# Recognizing the Ends of a Helical Target: A DinB Minibinder Case Study

The target is the damage-inducible protein DinB from Chloroflexota; the sequence shown may be one domain of it. The binder is a small helical protein. Every structure and every outcome described here is computed by a model, not measured in a laboratory.

Target sequence: MDDPIATAWQTHGRLNLEFVAAIPAEALAARLNDKGRSVGAILAHLHHNRLAWLEPAAPDLMAGVAKVDKEGMVDTAVLLTALPTSADAIAALLTRSLAAGGKVKGFGGQAASFFGYLVAHESYHHGEIGLILGHTGFALDNKTAYGLWNWK

Starting binder: MSDDFDDDEEFDIRPLTEEEFKAIMRRFDDLRDRLEEKYEEVKGDKRKADEVLVAIAILHGKKLYLKQLHKGGVNIPVKMIDNFIEYLEEFL

## The site

The target's surface here is largely helical and mixes three kinds of ground. Near its N-terminus lie Pro4, Ile5 and Ala8, with the acidic Asp2 and Asp3 beside them. A middle stretch runs from Ala112 and Phe115 through Ala120, Ser123 and Tyr124 to Gly127, Glu128 and Leu131. Near the C-terminus sit Asn142, Tyr146, Leu148, Trp149 and Trp151, a strongly aromatic patch.

The starting binder meets this surface mainly through its third helix, from Arg47 to Lys71. Val54 reaches the N-terminal patch and Phe115, Leu64 and Gln68 meet the middle stretch, and Lys62 and Tyr65 reach Leu148 and Trp149. The fourth helix adds Met80, Ile81 and Phe84 against Trp149.

Each variant below is compared with the parent, the best-ranked design up to that point.

## R47H/I58V

Two replacements on helix 3, R47H and I58V, together rank far higher than the starting design, and the pair becomes the new parent. Arg47 rests on the target's Pro4, and its side chain hydrogen-bonds to the backbone of Asp2. His47 gives up that hydrogen bond but keeps Pro4 and adds Met1. Ile58 touches Trp151; Val58 keeps that contact and adds Phe115. The smaller valine may fit this spot more easily, though the pair doesn't show which replacement matters more.

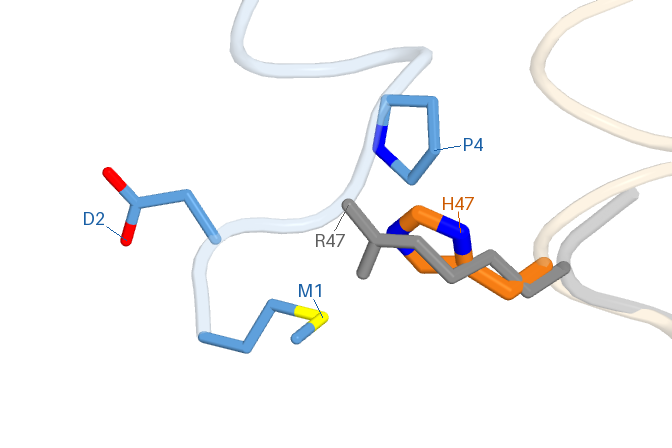
R47H, with the old side chain in gray, the new one in orange and target residues Met1, Asp2 and Pro4 in blue. The close-ups each come from a single predicted structure, whose polar contacts are dashed; a bond that most other predictions lack is treated as absent in the text.

## K62L/Y65L

K62L and Y65L fall on neighboring turns of helix 3. This variant ranks far lower, so the parent stays. In the parent, the side chain of Lys62 hydrogen-bonds to the backbone of Leu148 and lies against Leu148 and Trp149, while Tyr65 covers Ser123, His126, Gly127, Leu148 and Trp149. The model finds no reliable placement for the variant, so its contacts can't be compared. One likely factor is polarity: leucine cannot make the hydrogen bond that Lys62 supplies.

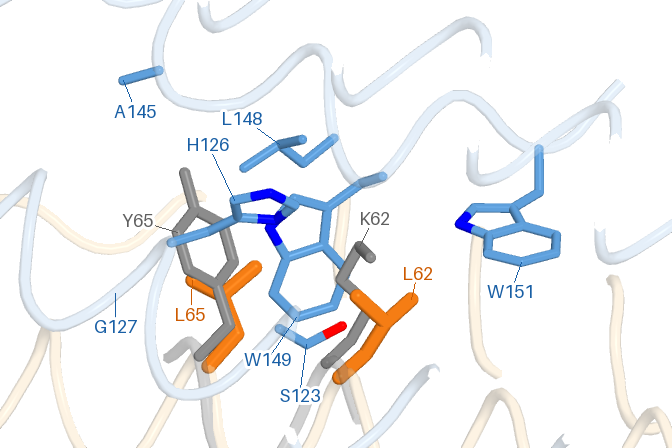
K62L and Y65L, near target residues Ser123, His126, Gly127, Leu148 and Trp149.

## E51D/Q68R

Here E51D sits toward the start of helix 3 and Q68R toward its end. The combination drops far below the parent, which is kept. Glu51 rests on Pro4, and Gln68 on Tyr124 and Gly127; with both replaced, the predicted complex is too uncertain to read. Aspartate is shorter than glutamate and may not reach Pro4 as well, but the result could equally come from Arg68.

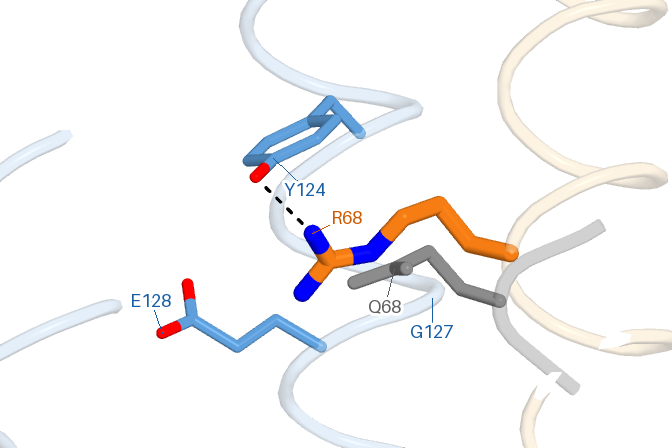
Q68R, beside target residues Tyr124, Gly127 and Glu128.

## K46D/V54I

K46D reverses a charge at the edge of the interface, and V54I enlarges a side chain near its middle. Far lower is the ranking, and the parent carries on. Lys46 makes only slight contact with Leu98, whereas Val54 is set among Ile5, Ala8 and Phe115. No dependable pose emerges for the variant. The extra bulk of isoleucine may crowd this small pocket, although the charge reversal at position 46 cannot be ruled out.

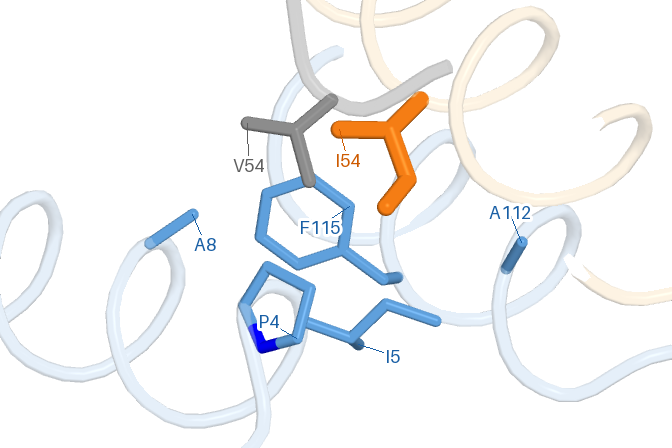
V54I, among target residues Pro4, Ile5, Ala8, Ala112 and Phe115.

## V54F/P77K

Position 54 is revisited with a larger, aromatic side chain, V54F, alongside P77K in the loop before helix 4. Again the variant ranks far lower and is set aside. Val54 has the same three neighbors as before, and Pro77 lies against Tyr146. The model cannot place the altered complex with confidence. Phenylalanine is bulkier still than isoleucine, so crowding remains a plausible reading, but the new charge at position 77 may contribute.

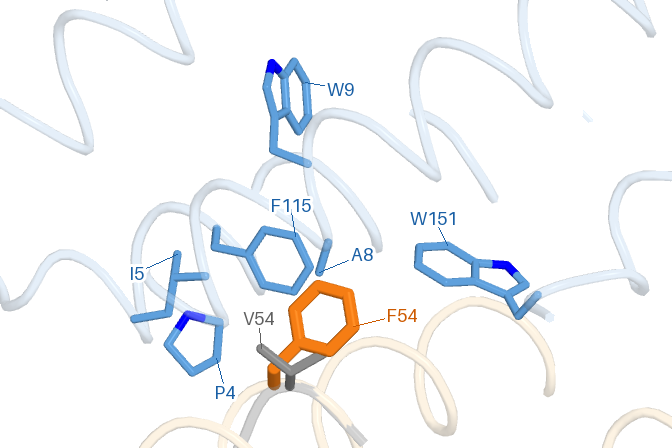
V54F, laid onto the earlier design's pose, with target residues Pro4, Ile5, Ala8, Phe115 and Trp151.

## D7F/I13V

D7F and I13V lie near the binder's N-terminus, the first on helix 1 and the second in the loop after it. Together they rank higher than the parent and replace it. Asp7 has no lasting contact with the target, while Phe7 settles on Asn142. Ile13 also touches Asn142, but Val13 only grazes it. Elsewhere, Val58 loses Phe115 and Met80 loses Asn150. The contacts are a trade rather than a clear gain, so they don't fully explain the improvement.

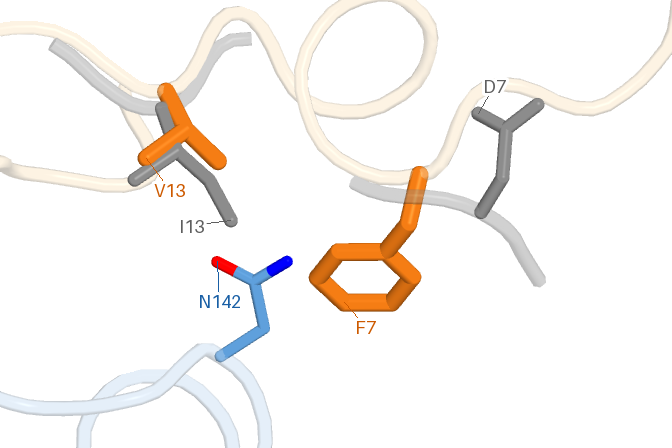
D7F and I13V, near target residue Asn142.

## Y65M/N75E

Y65M changes a central helix 3 residue, and N75E changes the following loop. This variant ranks level with the parent, which is retained. Met65 loses Ser123 but still covers His126, Gly127, Leu148 and Trp149. Asn75 has no steady partner; Glu75 forms a hydrogen bond to Tyr146 through its own backbone. Leu69 gains Gly127, while Lys62 loses Leu148. Methionine is large and mostly nonpolar, which may be why it can stand in for the tyrosine.

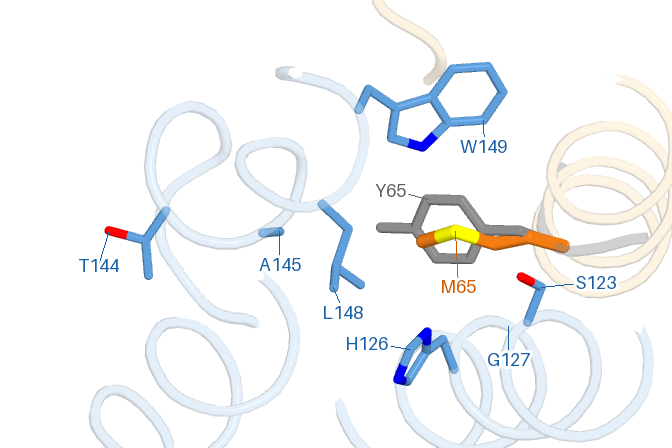
Y65M, near target residues Ser123, His126, Gly127, Leu148 and Trp149.

## F7K/H60F

With F7K on helix 1 and H60F on helix 3, the ranking is about the same, and the parent remains. Lys7 no longer holds Asn142, and the side-chain hydrogen bond from the binder's Asp8 to Asn142 disappears too. In exchange, Phe60 packs against Ala120, which His60 merely brushed. Phe5 picks up Lys143 and Tyr146, and Phe11 picks up Tyr146. These new nonpolar contacts may offset the loss at position 7.

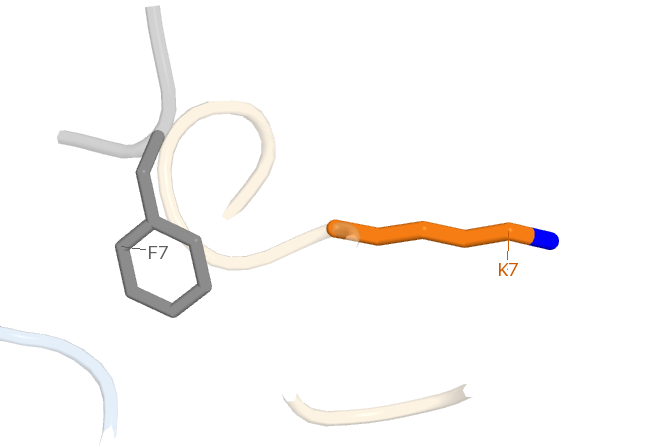
F7K, with the old binder laid onto the new pose; no target residue is close enough to be drawn.

## Q68E/V74L

Q68E adds a negative charge near the end of helix 3, and V74L enlarges a loop residue. The variant ranks far lower, and the parent is kept. Leu74 makes firmer contact with Leu131 and Gly134 than Val74 did. Glu68 stays on Tyr124 and Gly127 but loses Glu128, a residue of like charge that may repel it. Three other contacts also go: Lys62 with Leu148, Leu64 with Tyr124, and Leu69 with Gly130.

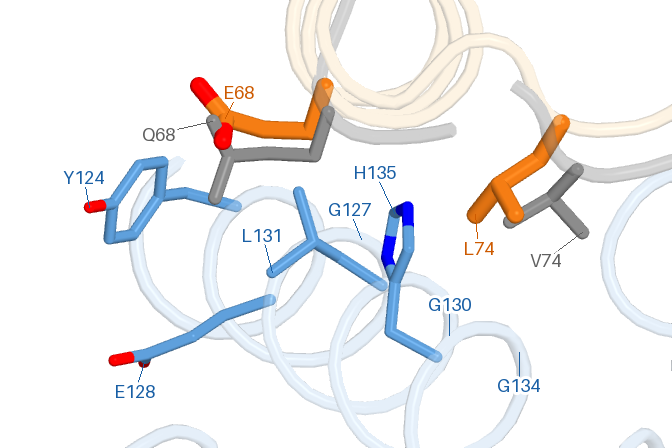
Q68E and V74L, near target residues Tyr124, Gly127, Glu128, Leu131 and Gly134.

## K62Q/I81V

K62Q replaces a charged side chain with a neutral polar one, while I81V trims a residue on helix 4. The ranking barely moves, and the parent is not replaced. Gln62 keeps the side-chain hydrogen bond to the backbone of Leu148 and stays on Trp149, exchanging its packing on Leu148 for Trp151. Val81 still meets Trp149. Val58 regains Phe115, and the binder's Glu90 forms a salt bridge with the target's Lys152. A polar side chain, rather than a positive charge, seems to be enough at position 62.

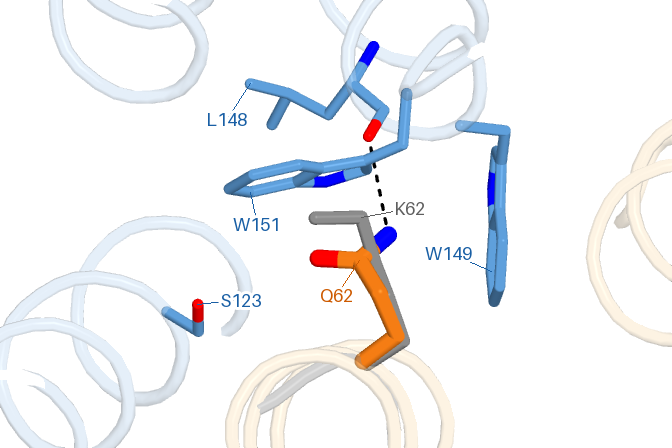
K62Q, near target residues Ser123, Leu148, Trp149 and Trp151.

## A57G/F84P

A57G and F84P each replace a nonpolar residue, one on helix 3 and one on helix 4. Far lower than the parent, this variant is not carried forward. Ala57 lies against Phe115 and Phe84 against Trp149, but the model gives no trustworthy arrangement once both are changed. Both replacements make the side chain smaller, and proline also lacks the aromatic ring that faces Trp149; either loss could weaken the predicted interface.

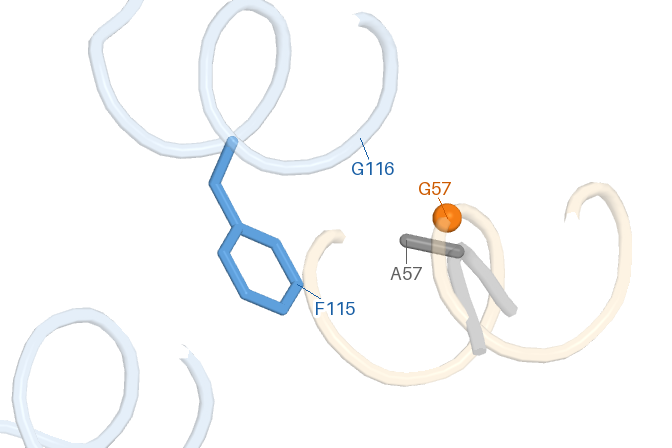
A57G, beside target residues Phe115 and Gly116.

## G61T/M80F

G61T adds a side chain where there was none, and M80F puts an aromatic ring on helix 4. The parent stays in place, because the pair ranks far below it. Gly61 passes close to Val119, Ala120 and Ser123 with little contact, and Met80 rests on Tyr146 and Trp149. The new complex has no settled predicted pose. Threonine may need room that glycine leaves free, but Phe80 is an equally open suspect.

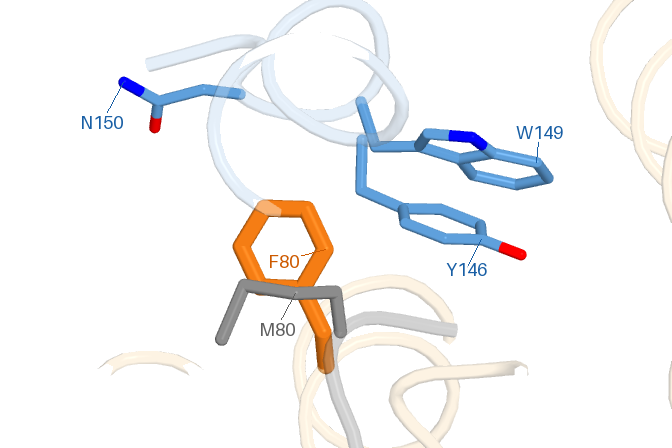
M80F, near target residues Tyr146, Trp149 and Asn150.

## V58Y/L64M

On helix 3, V58Y brings in a large aromatic residue and L64M a more flexible nonpolar one. The result ranks far lower, so the parent holds. Tyr58 does gain contacts: its side chain hydrogen-bonds to the backbone of Ala8, and it packs on Ala8, Val119 and Trp151. Met64 keeps Tyr124 but loses Ala120. Meanwhile Phe28 and Met80 both lose Trp149, and Lys62 loses Leu148. The bulk of Tyr58 may cost more elsewhere than it gains locally.

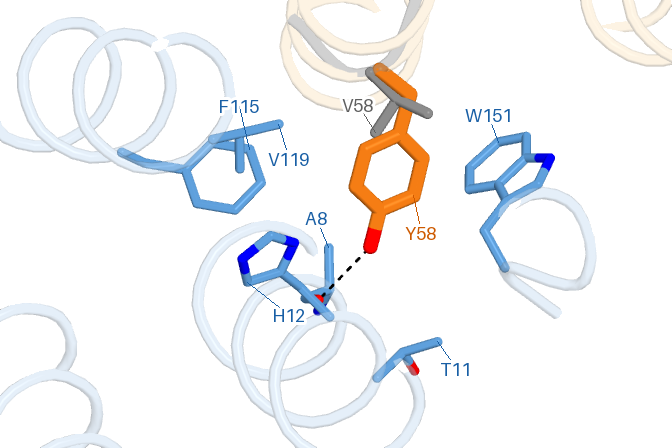
V58Y, near target residues Ala8, Phe115, Val119 and Trp151.

## H47R/V58I

H47R and V58I restore the starting residues at both positions, now with Phe7 and Val13 present. This variant ranks far lower than the parent, which is unchanged. His47 rests on Pro4 and Val58 on Trp151; the reverted pair has no clear predicted pose. The result agrees with the earlier exchange in the opposite direction. Isoleucine's greater size may again be a problem at position 58, but the two positions still haven't been separated.

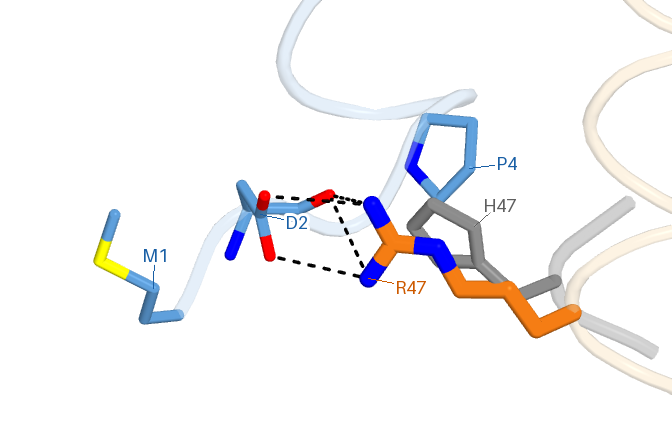
H47R, near target residues Met1, Asp2 and Pro4.

## E51R/Q68L

E51R reverses a charge, and Q68L removes a polar group. Neither gain nor loss follows: the variant ranks about level, and the parent is retained. Arg51 still packs on Pro4, and Leu68 keeps Tyr124, Gly127 and Glu128. Leu64 loses Tyr124, and Tyr65 loses Ser123. Like glutamate, arginine is long enough to cover Pro4, which suggests that reach matters more than charge at position 51.

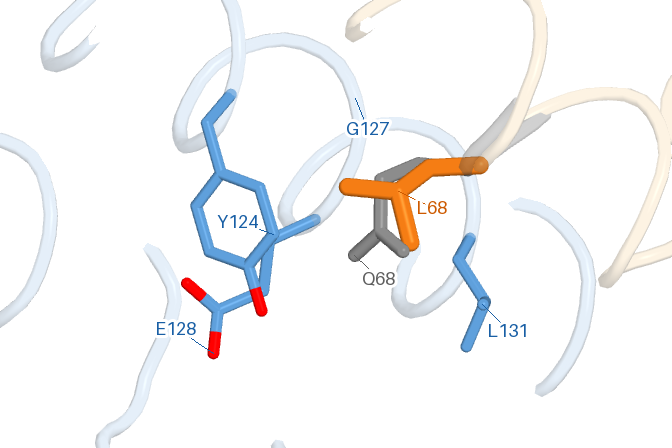
Q68L, near target residues Tyr124, Gly127, Glu128 and Leu131.

## K62L/L66Y

K62L returns, this time beside L66Y on the same helix. The variant ranks lower, and the parent is kept. Leu62 stays on Trp149 but loses both the hydrogen bond to the backbone of Leu148 and the packing there. Leu66 also meets Trp149, whereas Tyr66 has no steady partner. Val58 gains Trp149, but Phe28 and Met80 lose it. Leucine's lack of a polar group probably contributes at position 62.

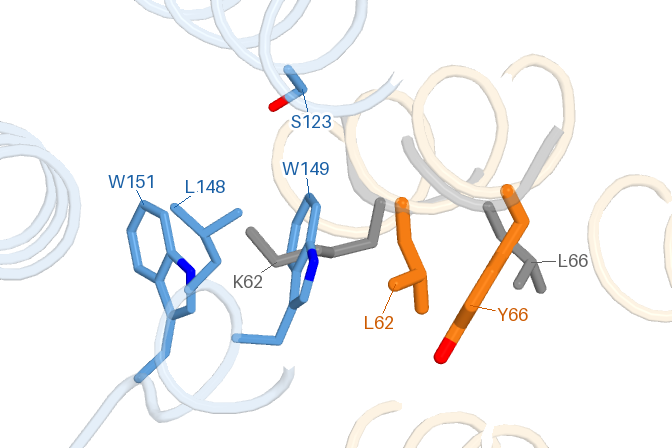
K62L and L66Y, near target residues Ser123, Leu148, Trp149 and Trp151.

## The final design

The best-ranked design is the parent formed by D7F/I13V on top of R47H/I58V. It ranks far higher than the starting binder, and its interface is predicted with confidence.

Final binder: MSDDFDFDEEFDVRPLTEEEFKAIMRRFDDLRDRLEEKYEEVKGDKHKADEVLVAIAVLHGKKLYLKQLHKGGVNIPVKMIDNFIEYLEEFL

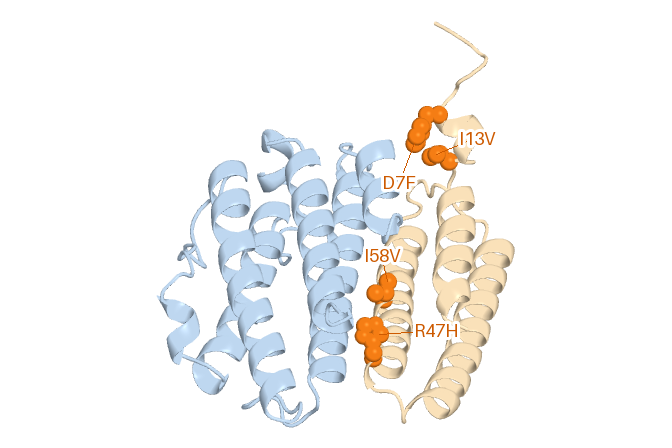
The whole final complex, with the target in pale blue, the binder in pale orange and the side chains that differ from the start as orange spheres.

## What this target wants from a binder

The predictions favor a third helix that lies closely along the target, with small nonpolar residues where space is short. Valine suits position 54, near Ile5 and Ala8; both larger replacements accompany steep drops. Valine also looks best at position 58, beside Trp151, where isoleucine and tyrosine appear only in poorly ranked pairs. Alanine at 57 and glycine at 61 are sensible to keep, though each was changed only once, alongside another edit.

Position 62 favors a polar side chain that can hydrogen-bond to the backbone of Leu148. Lysine and glutamine both serve, while leucine ranks lower in two different pairings. Position 65 needs broad cover over Gly127, Leu148 and Trp149, which tyrosine or methionine can provide. Position 68 accepts neutral glutamine or leucine; the charged replacements rank poorly, each with a partner that may share the blame.

Toward the N-terminal patch, a long side chain at 51 covers Pro4 whether its charge is negative or positive. Histidine at 47 is the better-supported choice, but always in company with valine at 58. Against Trp149, nonpolar residues at 66, 80, 81 and 84 are worth preserving, with valine an acceptable substitute at 81. Phenylalanine at 7 arrived with a gain, yet lysine there, paired with phenylalanine at 60, ranks about the same, so it is helpful at most, not clearly essential.

What to avoid, then, is added bulk at 54 and 58, the loss of the polar group at 62, and charge at 68. Since every variant changes two positions at once, these remain well-founded expectations rather than separate proofs.